# Designing an antibody Fv against a bacterial DUF4406 protein

The target is a bacterial DUF4406 domain-containing protein, and the sequence shown may be a single domain of it.

Target sequence: MKIYIAGKITKCLNFKAKFGAAEEKLCAEGHIVMNPAVLPGRFDFDDYMHICYAMIDVCDAVYFLDNWQDSRGAKLEMEYSIASGKMVLFEAMQAENLGNMMI

Starting Fv, heavy-chain and light-chain variable domains: VH: QVQLQESGPGLVKPSETLSLTCSVSGGSIKFAKLTWIRQPPGKGLEWVGYIESSGFTNYNPSLKSRITISVAPSKNHFSLELTSMTAADTAVYYCARREQKDGKYKEYWGQGTLVTVSS VL: DIVMTQSPVSLPVTPGEPASISCNSSQSLLRRNGRSGLDWYLQKPGQSPKLMIYLASRRDFGVPDRFSGSGSGTDFTLKISRVEAEDVGVYYCMQDLGGTWTFGPGTRVDIK

Numbering runs sequentially along each chain and follows no antibody scheme. The site on the target includes a strand from M87 to F90, the preceding loop residues G85 and K86, helical residues such as H50, Y53, Y80 and I82, and M1, K2 and D60. At the start, the heavy-chain loops meet the strand and its surroundings, while light-chain CDR-L1 lies against the helices.

All structures and binding effects described here are computed predictions, not measurements.

## Heavy-chain K33F

What happens when phenylalanine replaces this CDR-H1 lysine?

Prediction: The variant ranks higher than the starting design and becomes the best design so far. Lysine packs against target M87 and hydrogen-bonds to the backbone of target G85. Phenylalanine keeps only the packing, and heavy-chain Q100 also loses its bond to G85. An aromatic ring beside methionine may be worth more than those polar contacts.

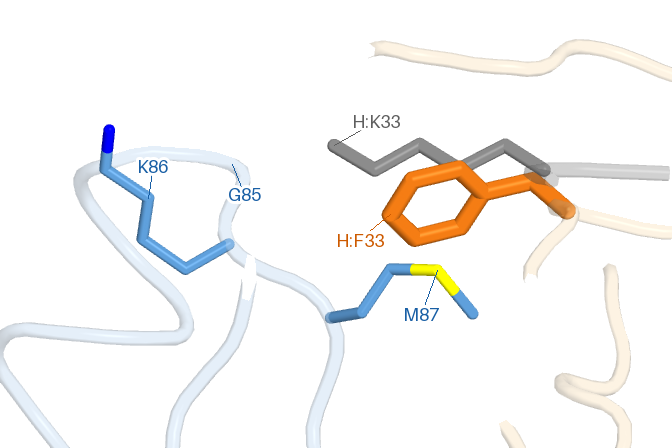
Heavy-chain K33F beside target G85, K86 and M87, with the old side chain gray, the new one orange and target residues blue. Here and below, any dashes link polar atoms that lie close in one sampled model; only those that persist from model to model count as bonds in the text.

## Heavy-chain D102V

How does valine compare with aspartate in CDR-H3?

Prediction: It ranks far worse, so aspartate stays. Aspartate forms a salt bridge with target K2 and a backbone hydrogen bond with target D60, despite their like charges. The valine variant cannot be placed reliably on the target, so losing the salt bridge is only a plausible cause.

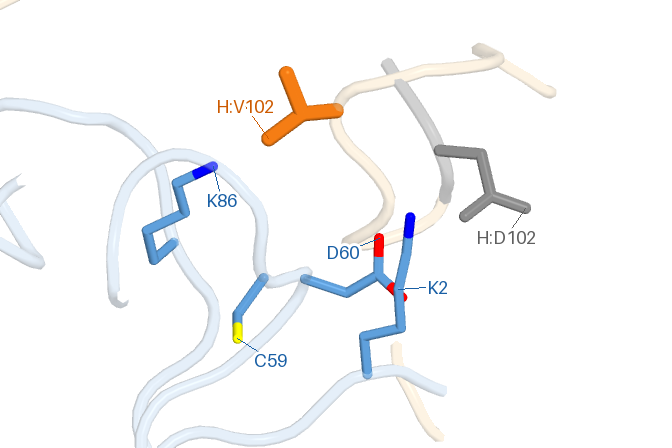
Heavy-chain D102V laid onto the earlier design's pose, near target K2, C59, D60 and K86.

## Heavy-chain F33V

What follows from exchanging the ring for a small, branched side chain?

Prediction: The variant is predicted to bind far more weakly. Phenylalanine rests against target M87, which valine hardly reaches. Heavy-chain G103 gains a backbone hydrogen bond to target D60, but this apparently cannot replace the packing.

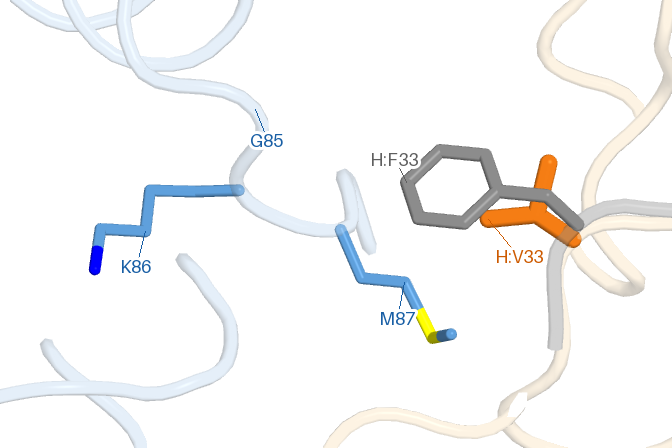
Heavy-chain F33V beside target G85, K86 and M87.

## Heavy-chain F56S

How does serine fare in place of this CDR-H2 phenylalanine?

Prediction: It ranks far lower, and phenylalanine is kept. The ring covers a hydrophobic patch formed by target I82, V88 and F90. Small, polar serine probably cannot do the same, although the modelled complex is too uncertain to show its contacts.

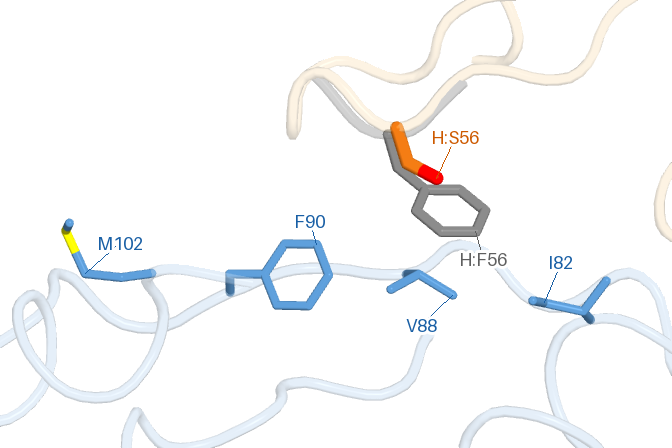
Heavy-chain F56S with target I82, V88, F90 and M102.

## Heavy-chain E52Q

What does turning this CDR-H2 acid into an amide do?

Prediction: The change is predicted to improve binding and is carried forward with K33F. Both side chains pack against target M87 and hydrogen-bond to the backbone of target V88. Glutamine adds a bond to the backbone of target K86, while heavy-chain F31 loses contact with M87. An amide can donate as well as accept hydrogen bonds, which may suit this stretch of backbone.

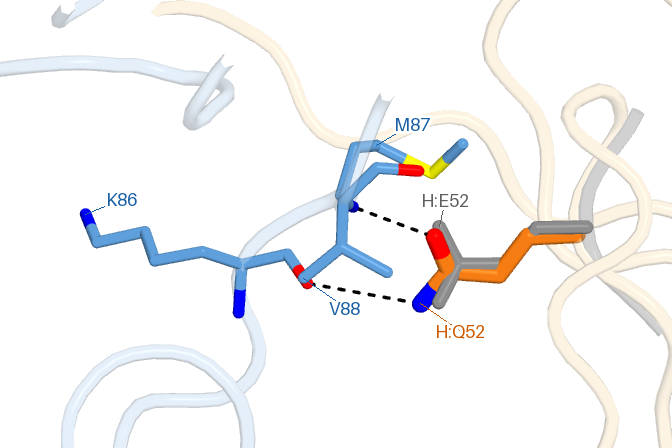
Heavy-chain E52Q with target K86, M87 and V88.

## Heavy-chain S54N

How does asparagine compare with the nearby serine?

Prediction: The variant ranks far worse. Serine hydrogen-bonds to the backbone of target V88 and packs against target L89. Asparagine keeps the bond but loses the packing, and heavy-chain Q52 loses its bond to target K86. The larger side chain may shift the loop.

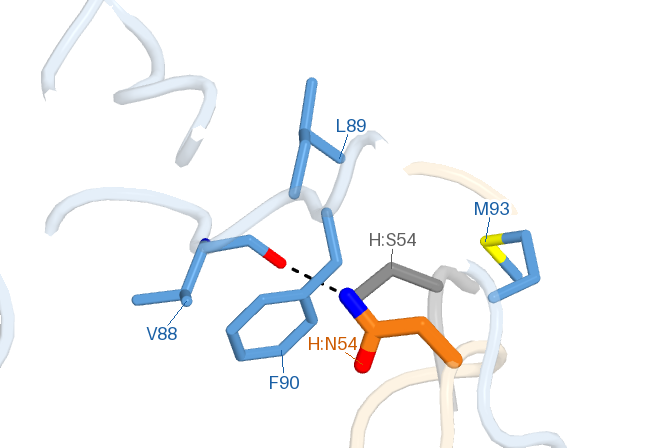
Heavy-chain S54N near target V88, L89, F90 and M93.

## Heavy-chain S54E

What about glutamate at the same position?

Prediction: It is predicted to bind worse, so serine stays. Glutamate retains the packing against target L89 but loses the bond to V88. Light-chain L97 gains contact with target A83, while the bond from heavy-chain Q52 to target K86 disappears again. Both replacements suggest that a small side chain fits this spot best.

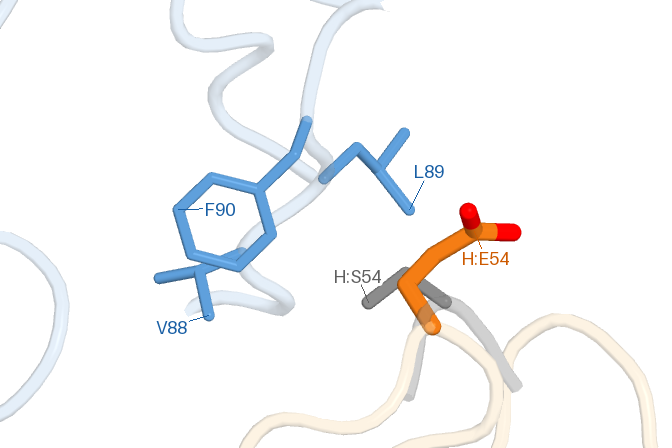
Heavy-chain S54E near target V88, L89 and F90.

## Heavy-chain F33L

How does leucine compare with phenylalanine here?

Prediction: It ranks far lower. Like valine, leucine only grazes target M87. Heavy-chain F31 loses contact with target H31, and heavy-chain Q52 trades its bond to target K86 for packing against V88. A new bond from heavy-chain T57 to the backbone of target N97 does not compensate. Hydrophobicity alone seems insufficient without the ring's reach and flat face.

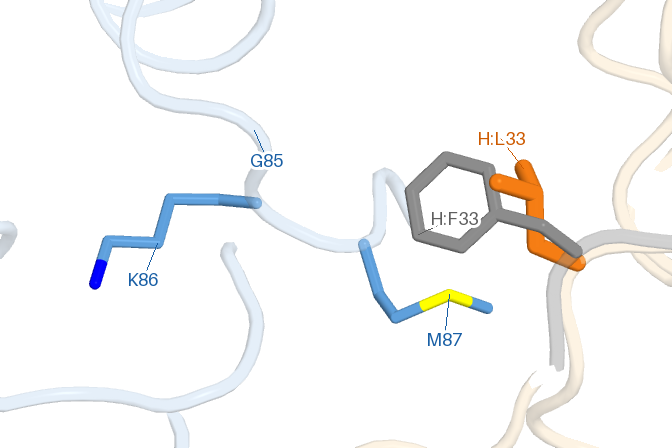
Heavy-chain F33L beside target G85, K86 and M87.

## Heavy-chain F31H

What is the effect of histidine at this other CDR-H1 position?

Prediction: The change is predicted to impair binding. Phenylalanine contacts target M1, H31 and L89, whereas histidine keeps only M1. Heavy-chain Q100 regains its bond to the backbone of target G85, but the smaller, more polar ring probably covers this largely nonpolar surface less well.

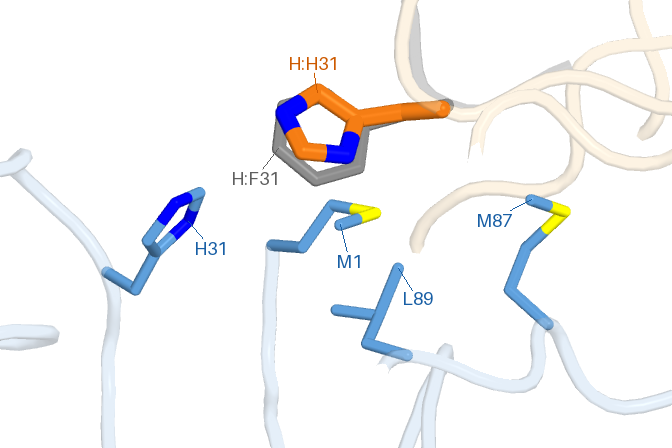
Heavy-chain F31H with target M1, H31, M87 and L89.

## Heavy-chain K101G

What happens when this CDR-H3 lysine becomes glycine?

Prediction: The variant ranks lower. Either residue makes only marginal contact with target D60, and heavy-chain Q100 gains a bond to the backbone of target G85. The contacts do not explain the result, though glycine might make the loop too flexible.

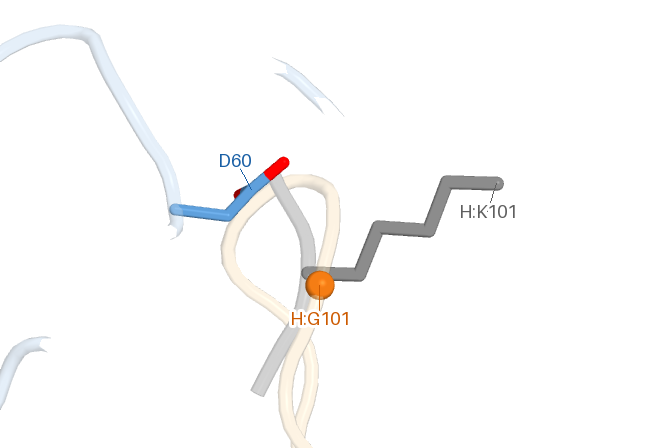
Heavy-chain K101G near target D60.

## Heavy-chain F31W

How does a larger aromatic ring fare in CDR-H1?

Prediction: It ranks about the same, so phenylalanine remains. Tryptophan keeps the contacts with target M1, H31 and L89 and adds I3, while heavy-chain K101 comes to rest against target M1. There appears to be room for the larger ring, but no clear benefit.

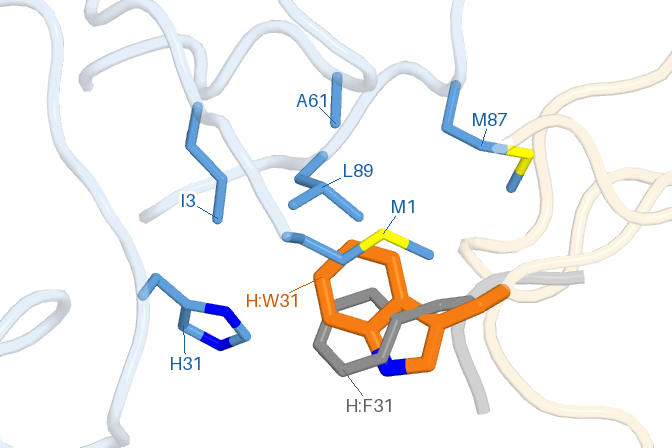
Heavy-chain F31W among target M1, I3, H31, A61, M87 and L89.

## Heavy-chain F33V alongside Q52

What does valine do now that heavy-chain Q52 is present?

Prediction: It is again predicted to bind far more weakly. Packing against target M87 dwindles to a glancing touch, and heavy-chain Q52 loses its bond to target K86. The phenylalanine ring may also help to position the glutamine.

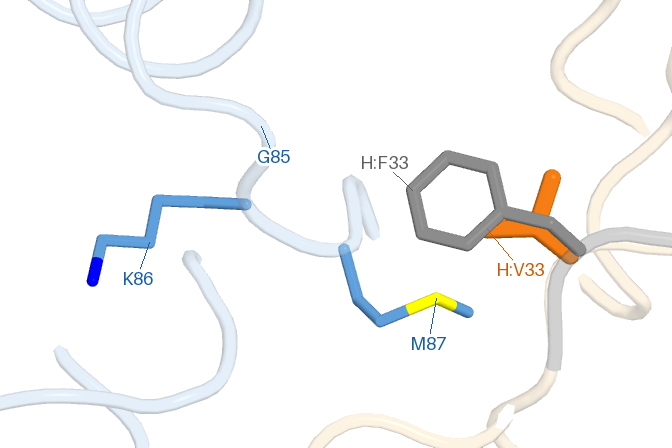
Heavy-chain F33V near target G85, K86 and M87.

## Light-chain G99R

What comes of putting arginine in place of this CDR-L3 glycine?

Prediction: Predicted binding is essentially unchanged, and glycine is kept. Glycine scarcely meets target I82, whereas arginine packs against target I82 and I103 and hydrogen-bonds to the I103 backbone. Heavy-chain T57 and Y59 also gain contacts with target N100. The cost of immobilizing a long, charged side chain may offset these gains.

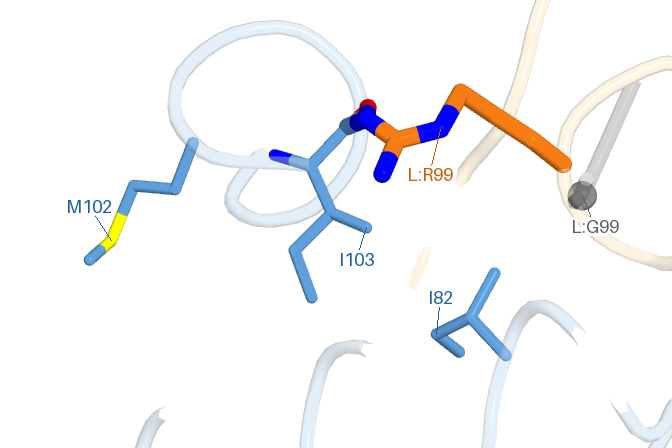
Light-chain G99R with target I82, M102 and I103.

## Heavy-chain Q52Y

How does tyrosine compare with glutamine in CDR-H2?

Prediction: The variant ranks far worse. Glutamine bonds to the backbone of target K86 and V88 while lying against M87. No dependable arrangement of the complex emerges with tyrosine. Its rigid ring may be too bulky here, and it lacks the amide's pair of hydrogen-bonding groups.

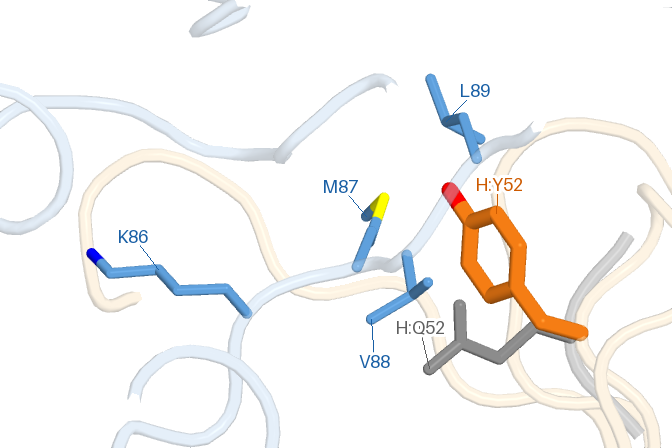
Heavy-chain Q52Y with target K86, M87, V88 and L89.

## Heavy-chain F33K

What happens when the original lysine returns in the best design so far?

Prediction: The variant is predicted to bind far worse. Lysine still packs against target M87, and both it and heavy-chain Q100 recover their bonds to the backbone of target G85. Heavy-chain Q52, however, loses its bond to target K86. This supports the inference that aromatic packing matters more here than bonding to G85.

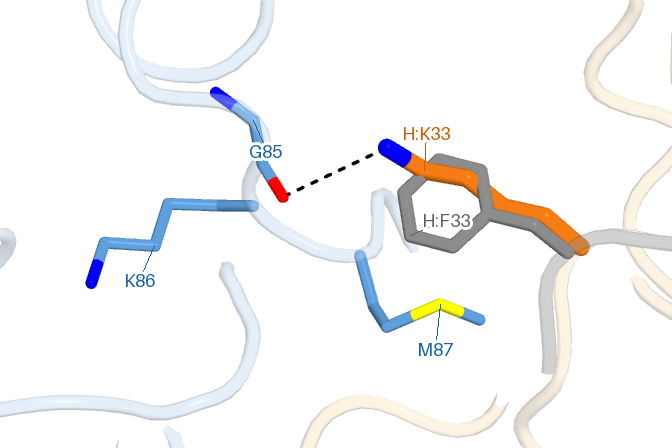
Heavy-chain F33K beside target G85, K86 and M87.

## Light-chain G99F

What does an aromatic side chain do at this CDR-L3 position?

Prediction: The variant ranks about level with the best design so far and is not carried forward. Where glycine just brushes target I82, phenylalanine packs against target E79, I82 and A83. As with arginine, more contact does not bring a higher rank, suggesting a tolerant position that contributes little.

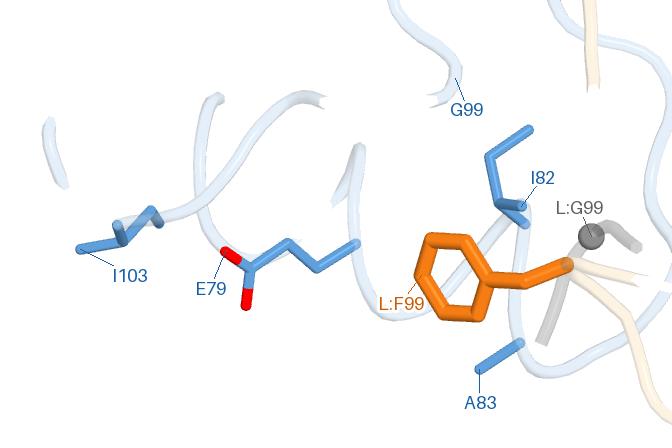
Light-chain G99F near target E79, I82, A83, G99 and I103.

## Heavy-chain N58I

How does isoleucine fare in place of this CDR-H2 asparagine?

Prediction: The variant is predicted to bind more tightly and becomes the best design so far. Isoleucine keeps asparagine's contact with target G99 and also reaches target I103, while light-chain L97 gains contact with target A83. A branched hydrocarbon probably suits this nonpolar surface better than an amide.

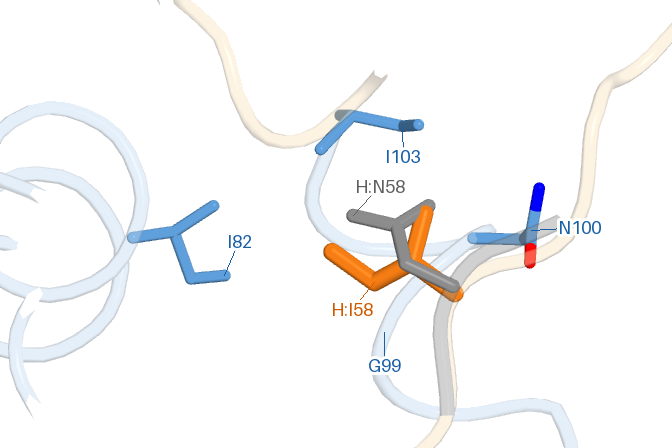
Heavy-chain N58I with target I82, G99, N100 and I103.

## Heavy-chain K33F, E52Q and N58I together

The best design overall carries these three changes and ranks far higher than the start, with a confidently modelled interface.

Final sequence: VH: QVQLQESGPGLVKPSETLSLTCSVSGGSIKFAFLTWIRQPPGKGLEWVGYIQSSGFTIYNPSLKSRITISVAPSKNHFSLELTSMTAADTAVYYCARREQKDGKYKEYWGQGTLVTVSS VL: DIVMTQSPVSLPVTPGEPASISCNSSQSLLRRNGRSGLDWYLQKPGQSPKLMIYLASRRDFGVPDRFSGSGSGTDFTLKISRVEAEDVGVYYCMQDLGGTWTFGPGTRVDIK

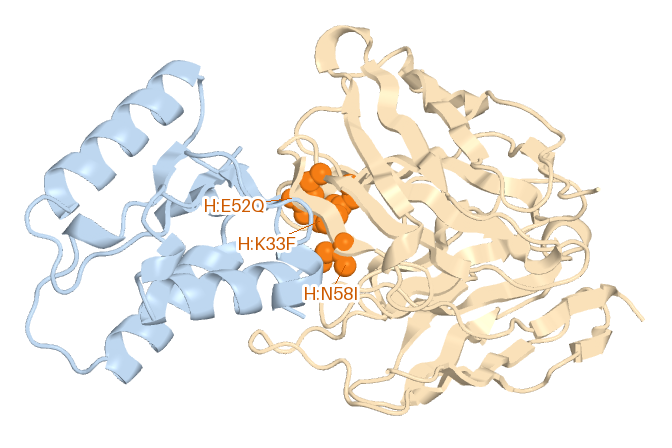
The whole final complex, with the target pale blue, the binder pale orange and the side chains changed by heavy-chain K33F, E52Q and N58I as orange spheres.

## What this target wants from a binder

The predictions favor aromatic rings around the target's M87 to F90 strand. Heavy-chain F33 lies against target M87, heavy-chain F56 covers target I82, V88 and F90, and phenylalanine or tryptophan at heavy-chain position 31 covers target M1, H31 and L89. Heavy-chain I58 extends the nonpolar contact to target I103.

For polar contacts, they favor heavy-chain Q52 and S54, both bonded to the backbone of target V88. The glutamine's bond to target K86 is absent from the final model, so it may not be essential. They also favor heavy-chain D102 opposite target K2. Light-chain R31 and R32 contact the target's helices, but no variant tests them.

In the heavy chain, the predictions argue against aliphatic residues or lysine at position 33, histidine at 31, tyrosine at 52, larger side chains at 54, serine at 56, glycine at 101 and valine at 102. Extra bulk at light-chain position 99 is tolerated, but brings no predicted gain in binding.